# Fitting a helical minibinder to a bacterial MPN domain

The target is an MPN domain-containing protein from Enterobacterales: MSEITLQYTTSQATKELVERALRAIKSDFMAAESEPGIVSPAMFVDYLRLQLSDHEREHFCVIFLDNQNRIIEAEIIFSGTLDHVSIHPRIIARKALLRNAAAVLLAHNHPSGEVNPSQTDKTVTEHIVKCLSMLDIKTLDHMIVSPGENHYSFAEHGLL

The starting binder is a 90-residue miniprotein: GKARLLAEIDRQRRQLRREVRRAKRKYPRHAAEIERAGRSADRVFARIRRIVAAFPDTPENNAALRKRALSEMSLFMAYFSFHVHMIARQ

Predicted starting complex, target first:
């Protein structure tokens, strides 16, 4: 396996090197897990599949977390045809502030079975991240699930 | 510098241990499963610490590492919290 030579580089090159190293942790972690009780995205995905199992409509869910990453609340904030005019970052921000959330996890389902994010999904996520970051609220991941076995994590794909 | 970041990682590992103890007290019937989940999350934290320690100690490296490492640790802390939440709902 080719490894990046560690040396002093520009700030941008350093970001890429760090990101590559941290992605390698996730890969090693996933390859090593096999026992019940392993902490991973899989149980979160299974929960989301149960909560967002609608084969007809999209549901957009926000999980609000405190500053110790405990779950404060999970809420489906929109149901129906999702587009960027239907998901308003300020509403998510208001709900997060009212709960004193320090972080959120985002999730929605694709009834079609396709889990790759659309351009709309990416744009909405970017706007939510920007809005919440100005309020010191972290967006930890955005997970897309489907009725099938597949899921997509923005964090796993470096989009978060 | 790097020493500060490693100290912050160590603080987060101690926080995870506290959350594990809290969850085991709240759900004693599931203590063994909660303990396993806590060890699973801490293995990720330990690997992050090793990577941070292996990078050269420069301001640029430390800034990039701090942002990504702490964010990743927050994500796995949330996964632990969610795991406990799911155990409790059965």
């Amino acid at each position: 396996m080719s490894e990046i030579t560690l040396q002093y580089t520009t700030s941008q090159a350093t970001k890429e090197l760090v990101e590559r190293a941290l992605r390698a942790i996730k890969s090693d972690f996933m390859a090593a897990e096999s026992e019940p009780g392993i902490v991973s995205p899989a149980m979160f995905v299974d929960y989301l599949r149960l909560q967002l199992s609608d084969h007809e409509r999209e549901h957009f869910c926000v999980i609000f977390l405190d500053n110790q990453n405990r779950i404060i609340e999970a809420e489906i904030i929109f149901s129906g045809t999702l587009d960027h005019v239907s998901i308003h970052p300020r509403i998510i921000a208001r709900k997060a502030l009212l709960r004193n959330a320090a972080a959120v996890l985002l999730a929605h389902n694709h009834p079609s079975g396709e889990v790759n994010p659309s351009q709309t999904d990416k744009t909405v996520t970017e706007h939510i991240v920007k809005c919440l970051s100005m309020l010191d609220i972290k967006t930890l991941d955005h997970m897309i699930v489907s009725p099938g076995e597949n899921h997509y994590s923005f964090a796993e794909h470096g989009l978060l | 510098g790097k020493a500060r970041l490693l100290a912050e990682i160590d603080r987060q590992r101690r926080q995870l241990r506290r959350e594990v103890r809290r969850a085991k007290r709240k759900y004693p019937r599931h203590a063994a499963e909660i303990e396993r989940a806590g060890r699973s999350a801490d293995r990720v934290f330990a690997r992050i610490r090793r990577i941070v320690a292996a990078f050269p100690d420069t301001p640029e490296n430390n800034a990039a590492l701090r942002k990504r490492a702490l964010s990743e640790m927050s994500l796995f802390m949330a996964y632990f919290s969610f795991h406990v939440h799911m155990i409790a709902r059965q």

The binder's third helix lies across a largely hydrophobic patch formed by the target's helical Pro41, Met43, Phe44 and Tyr47 and the nearby Ile71 and Leu140. Target loops around Val39 and Asn69 offer backbone hydrogen bonds, and the binder also reaches the target's N-terminal region. Every structure and binding outcome here is a computed prediction, with nothing measured.

Each design makes one or more swaps in the parent sequence, the best binder so far, and is compared with it.

## The rim and the Asn69 loop

The first design puts aspartate in place of the binder's Glu33, methionine in place of Glu60 and valine in place of Ala69, and is predicted to bind much more weakly. The original residues only graze the target, at Gly37, around Ser11 and at Leu22 respectively. The variant cannot be placed reliably, and such light contacts do not explain the loss.

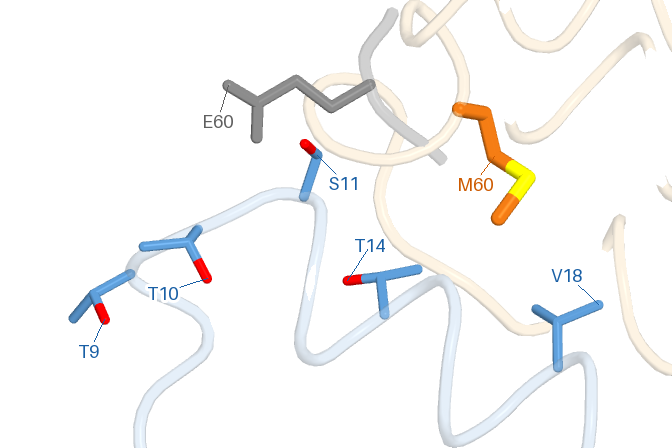
Methionine in place of binder Glu60 near target Thr9, Thr10, Ser11 and Thr14, with the old side chain gray, the new one orange and target residues blue. Here and below, any dashes link polar atoms that lie close in one sampled model; the text counts only contacts that most of the models share.

Isoleucine in place of Ser74, with valine in place of Ala78, is predicted to diminish binding sharply. Both small residues sit lightly against the target's Asn69 and Leu140, and Ala78 also approaches Leu65 and Leu105. No dependable complex emerges. Both replacements branch close to the backbone, which may be awkward in this helix.

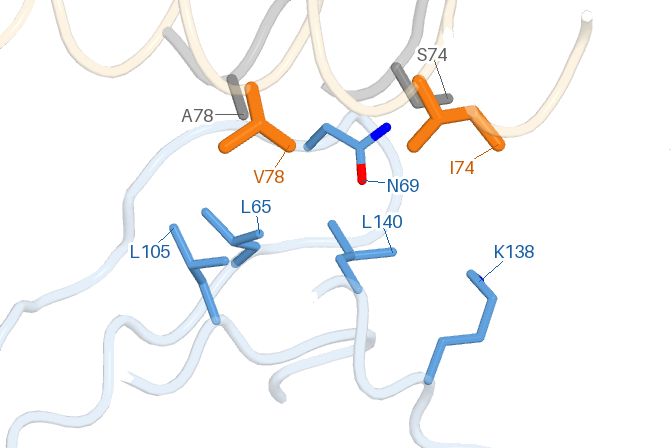
Valine in place of Ala78 and isoleucine in place of Ser74, near target Leu65, Asn69, Leu105 and Leu140.

With arginine in place of Ala64, tryptophan in place of Ser74 and asparagine in place of Phe80, the binder is predicted to bind far more weakly. In the parent sequence, Ala64 rests on target Val18 and Phe80 on Val39. Making both contacts polar while enlarging position 74 offers several possible causes, and the uncertain model cannot separate them.

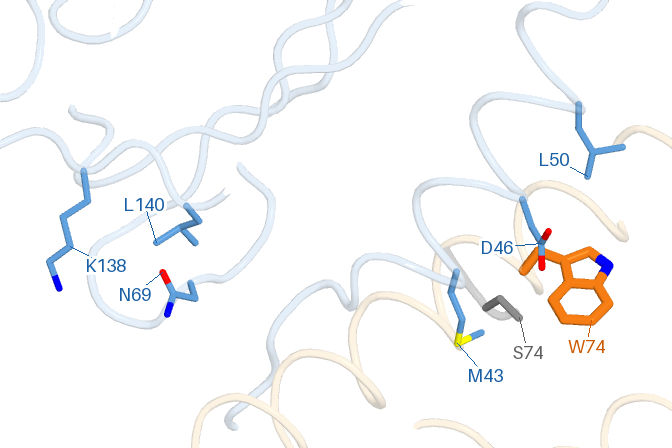
Tryptophan in place of Ser74, with target Asn69, Lys138 and Leu140.

Another design combines valine in place of Thr58, tryptophan in place of Ser74 and tyrosine in place of Met77. It is predicted to bind more weakly. Thr58 originally meets target Tyr8, while Met77 lies against Asn69. Two large rings might crowd the Asn69 loop, though there is no trustworthy structure to check.

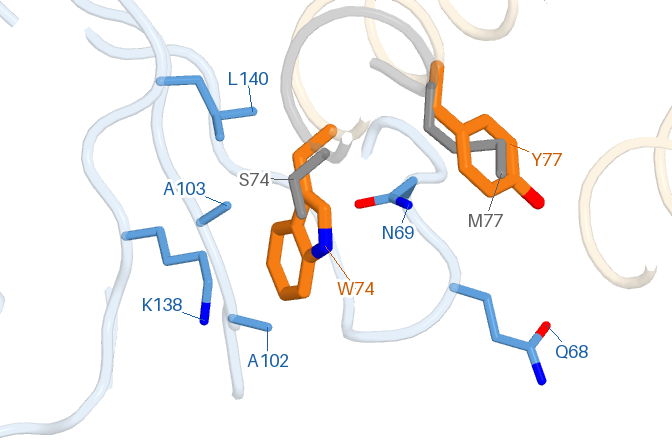
Tryptophan in place of Ser74 and tyrosine in place of Met77, near target Gln68, Asn69 and Leu140.

On its own, glutamate in place of Ser81 is predicted to diminish binding. The serine hydrogen-bonds to the backbone of target Asn69, and without it the binder finds no clear position. Glutamate is longer, charged and normally unable to donate a hydrogen bond, so this spot probably suits a short donor.

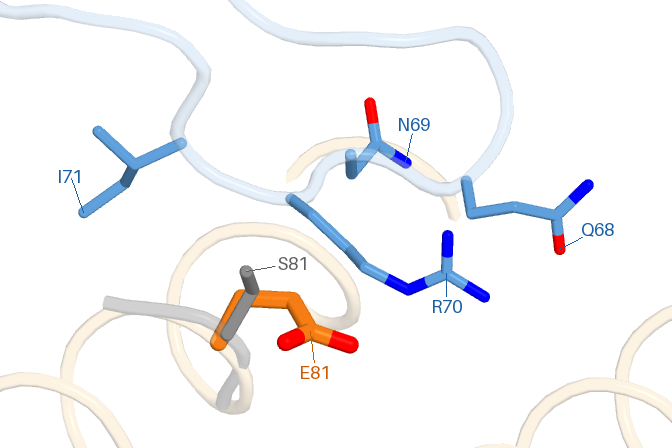
Glutamate in place of Ser81, beside target Gln68, Asn69, Arg70 and Ile71.

## The surface from Val39 to Tyr47

Glutamine in place of Glu60, glutamate in place of Asn61 and methionine in place of Tyr79 give a design predicted to bind more weakly. The first two positions merely skim the target near Thr14, whereas Tyr79 covers its Ser40, Pro41 and Phe44. Losing that broad ring is a plausible cause, although the new arrangement is unresolved.

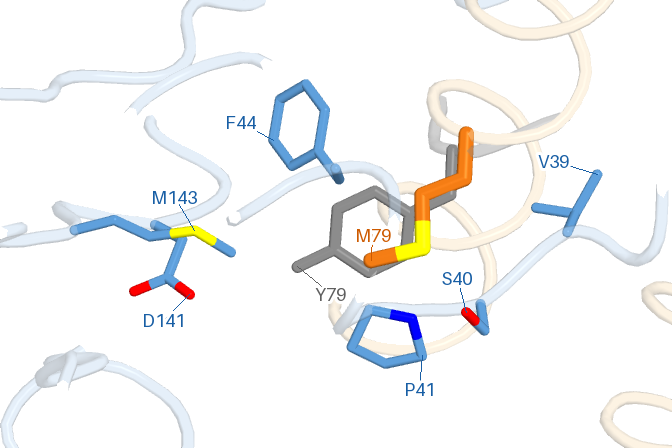
Methionine in place of Tyr79, near target Ser40, Pro41 and Phe44.

The next design has asparagine in place of the binder's Ser40, glutamine in place of Arg47 and threonine in place of Phe80, and is predicted to bind much more weakly. Ser40 had hydrogen-bonded to the target's Val39 backbone, Arg47 had formed a salt bridge with Asp28, and Phe80 had leaned on Val39. Disturbing all of these leaves no convincing complex and no single culprit.

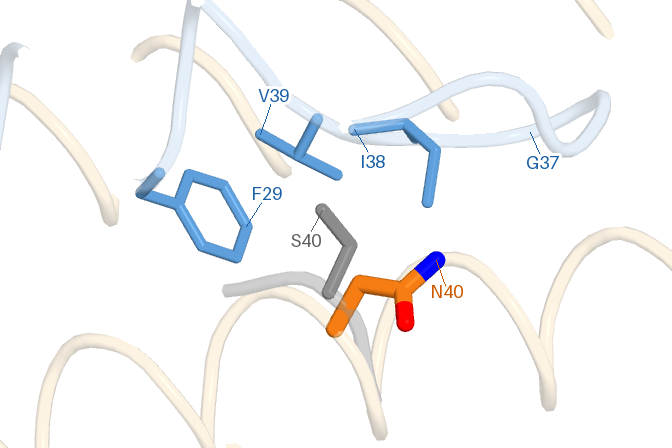
Asparagine in place of binder Ser40, next to target Gly37, Ile38 and Val39.

Together, alanine in place of Leu75, phenylalanine in place of Tyr79 and valine in place of Phe82 are predicted to diminish binding greatly. Leu75 normally contacts target Leu140, and Phe82 nestles among Met43, Phe44, Tyr47 and Ile71. Position 79 keeps its ring, but the other two shrink, likely stripping hydrophobic cover from the patch. The docking becomes uncertain.

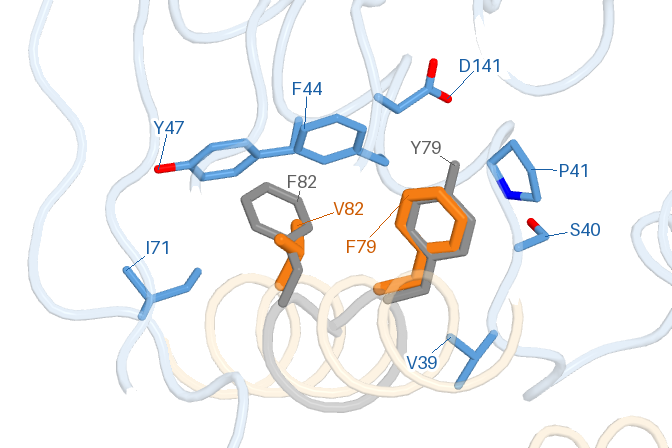
Phenylalanine in place of Tyr79 and valine in place of Phe82, with target Pro41, Phe44, Tyr47 and Ile71.

A binder carrying tryptophan in place of Leu75 and isoleucine in place of Met86 is predicted to bind more weakly. These swaps reshape the contacts with target Leu140 and Tyr47, and yield no reliable structure. With both smaller and larger residues at 75 appearing in weaker designs, leucine may be a good fit, though neither swap is tested alone.

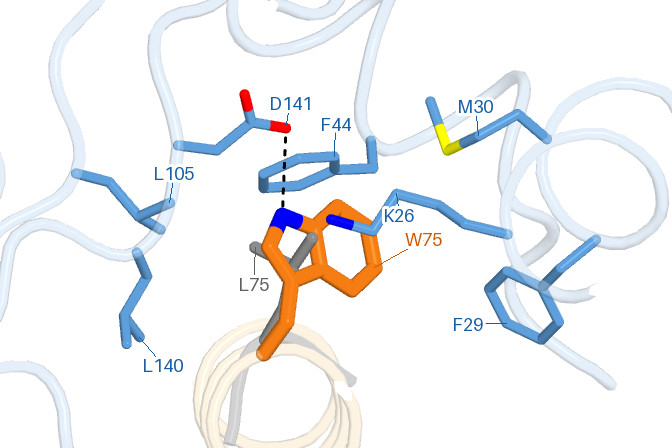
Tryptophan in place of Leu75, near target Phe44, Leu105 and Leu140.

## The pocket around Leu65 and its neighbors

Phenylalanine in place of Ala78, alongside arginine in place of Gln90, is predicted to boost binding. Where alanine hardly reached the target, the ring now presses against Phe44, Leu65, Ile71 and Leu105. Position 90 makes no lasting contact before or after, so filling this pocket is the likelier explanation, though the swaps are not separated. The earlier valine may have been too short to do so.

The gain comes even as binder Glu72 loses its salt bridge to target Lys26 and Phe80 leaves Val39. This design becomes the parent sequence.

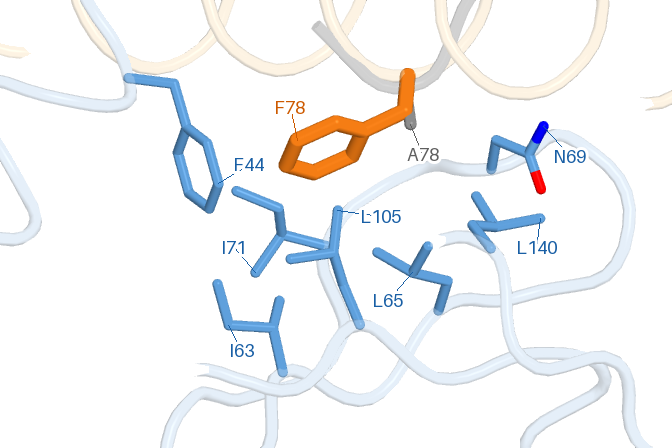
Phenylalanine in place of Ala78, among target Phe44, Leu65, Ile71 and Leu105.

Putting tyrosine in place of the new Phe78 and threonine in place of Phe82 is predicted to diminish binding severely. Both phenylalanines contact target Phe44 and Ile71, and the altered binder has no well-defined placement. Tyrosine could force a hydroxyl into an oily pocket, while threonine gives up most of a ring's surface.

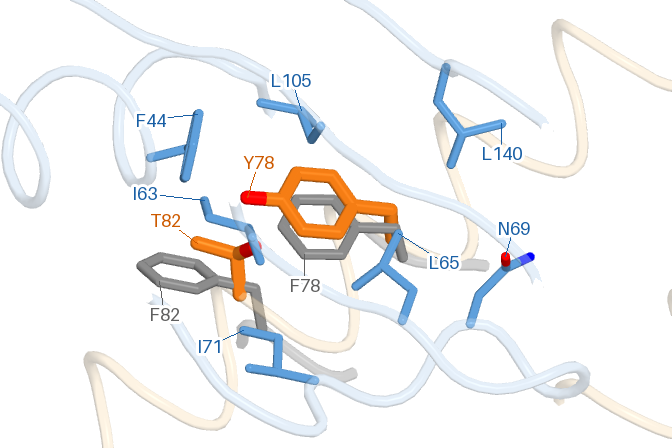
Tyrosine in place of Phe78 and threonine in place of Phe82, near target Phe44, Leu65, Ile71 and Leu105.

With leucine in place of Val44, glutamine in place of Glu60 and threonine in place of Phe82, the design is predicted to bind far more weakly. In the parent, Val44 touches target Phe29 and Glu60 hydrogen-bonds to Ser11. The new contacts cannot be read, but every design that shrinks Phe82 fares badly, suggesting that its ring matters.

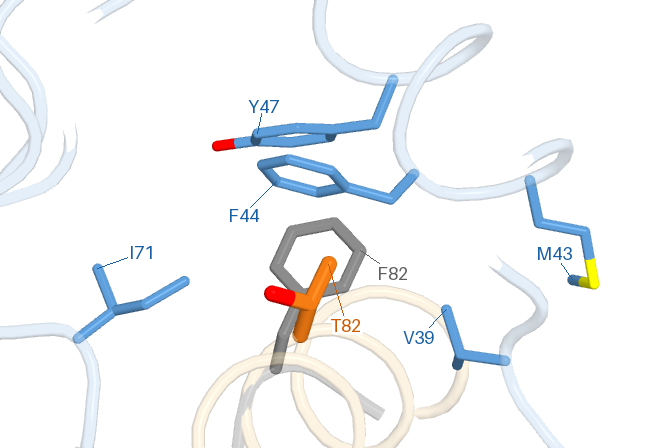
Threonine in place of Phe82, facing target Met43, Phe44, Tyr47 and Ile71.

## The Pro36 loop and the Tyr47 edge

Serine in place of Glu33, glutamine in place of Arg36 and tryptophan in place of His85 make a binder predicted to bind more tightly. Arg36 only brushed target Pro36, whereas glutamine hydrogen-bonds to its backbone and rests against Gly37. The larger tryptophan keeps histidine's contact with target Ile71 and extends to Tyr47. Position 33 has no persistent contact either way. Either of the other swaps could explain the gain, and all three pass into the parent sequence.

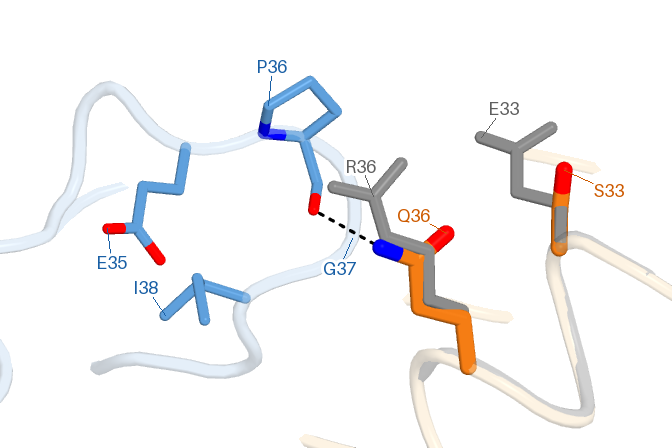
Glutamine in place of Arg36 and serine in place of Glu33, beside target Glu35, Pro36 and Gly37.

## Contacts with the target's N-terminal region

Leucine in place of Arg68, isoleucine in place of Ser74 and phenylalanine in place of Tyr79 are predicted to diminish binding heavily. Leucine cannot keep Arg68's salt bridge to target Glu19, and position 79 loses its hydroxyl. Ser74 by now has a backbone hydrogen bond with target Asn69, a close approach that bulk might obstruct. No credible complex is available to distinguish these effects.

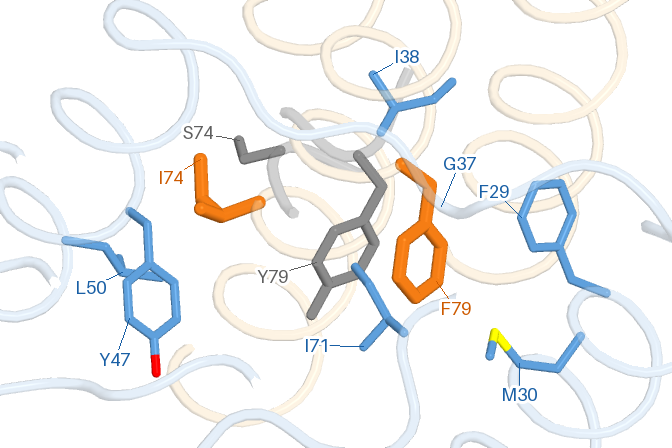
Phenylalanine in place of Tyr79 and isoleucine in place of Ser74, with target residues including Phe29, Ile38, Tyr47 and Ile71.

Glutamine in place of Ile51, with no other swap, is predicted to boost binding. Isoleucine lay against target Ala21 and Ile25, while glutamine makes no stable contact. The binder shifts, bringing Phe76 onto target Val39. Meanwhile Gln36 loses its hydrogen bond to Pro36, Ser40 leaves Ile38 and Val44 leaves Phe29. These contacts do not readily explain the gain, and the swap is kept.

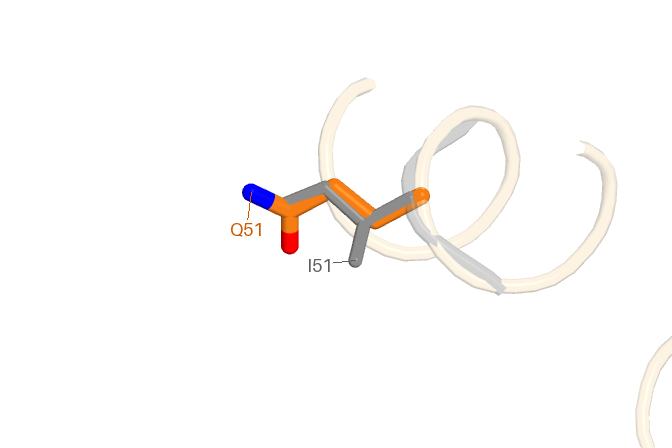
Glutamine in place of Ile51, with the old binder overlaid on the new pose and no target residue near enough to draw.

## What the target favors

The best design carries Ser33, Gln36, Gln51, Phe78, Trp85 and Arg90. It has a confidently modelled interface and is predicted to bind far more tightly than the starting binder.

Its sequence is: GKARLLAEIDRQRRQLRREVRRAKRKYPRHAASIEQAGRSADRVFARIRRQVAAFPDTPENNAALRKRALSEMSLFMFYFSFHVWMIARR

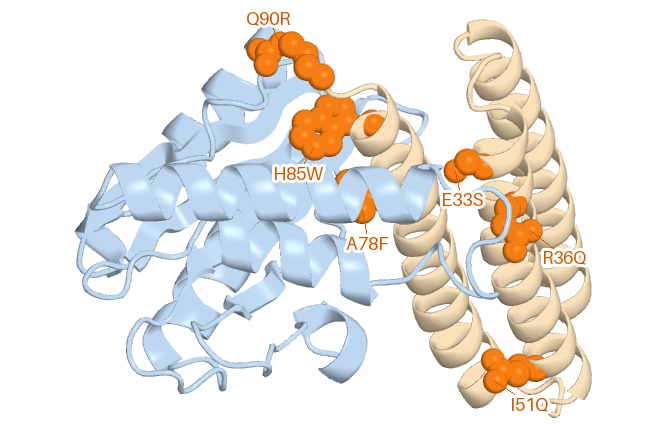
The final complex, with the target pale blue, the binder pale orange and side chains that differ from the start as orange spheres.

The predictions favor a stripe of large hydrophobic side chains along the binder's third helix. Phe78 fills the pocket lined by target Phe44, Leu65, Ile71 and Leu105. Phe82, Trp85 and Met86 gather around Tyr47, Phe76 and Tyr79 cover Pro41, and Leu75 meets Leu140.

Beside that stripe, the models favor small polar residues: Ser74 and Ser81 at the target's Asn69 loop, and binder Ser40 at the Val39 backbone. On the first helix, binder Gln15 hydrogen-bonds to target Gln68 and Glu19 pairs with Arg70, though neither position was varied. Position 51 does better with glutamine than isoleucine, despite giving up its contacts.

The clearest swap to avoid is glutamate in place of Ser81. Bulk at 74, a small residue at 82, and valine or tyrosine at 78 also look unfavorable, with the caution that each appears only alongside other swaps.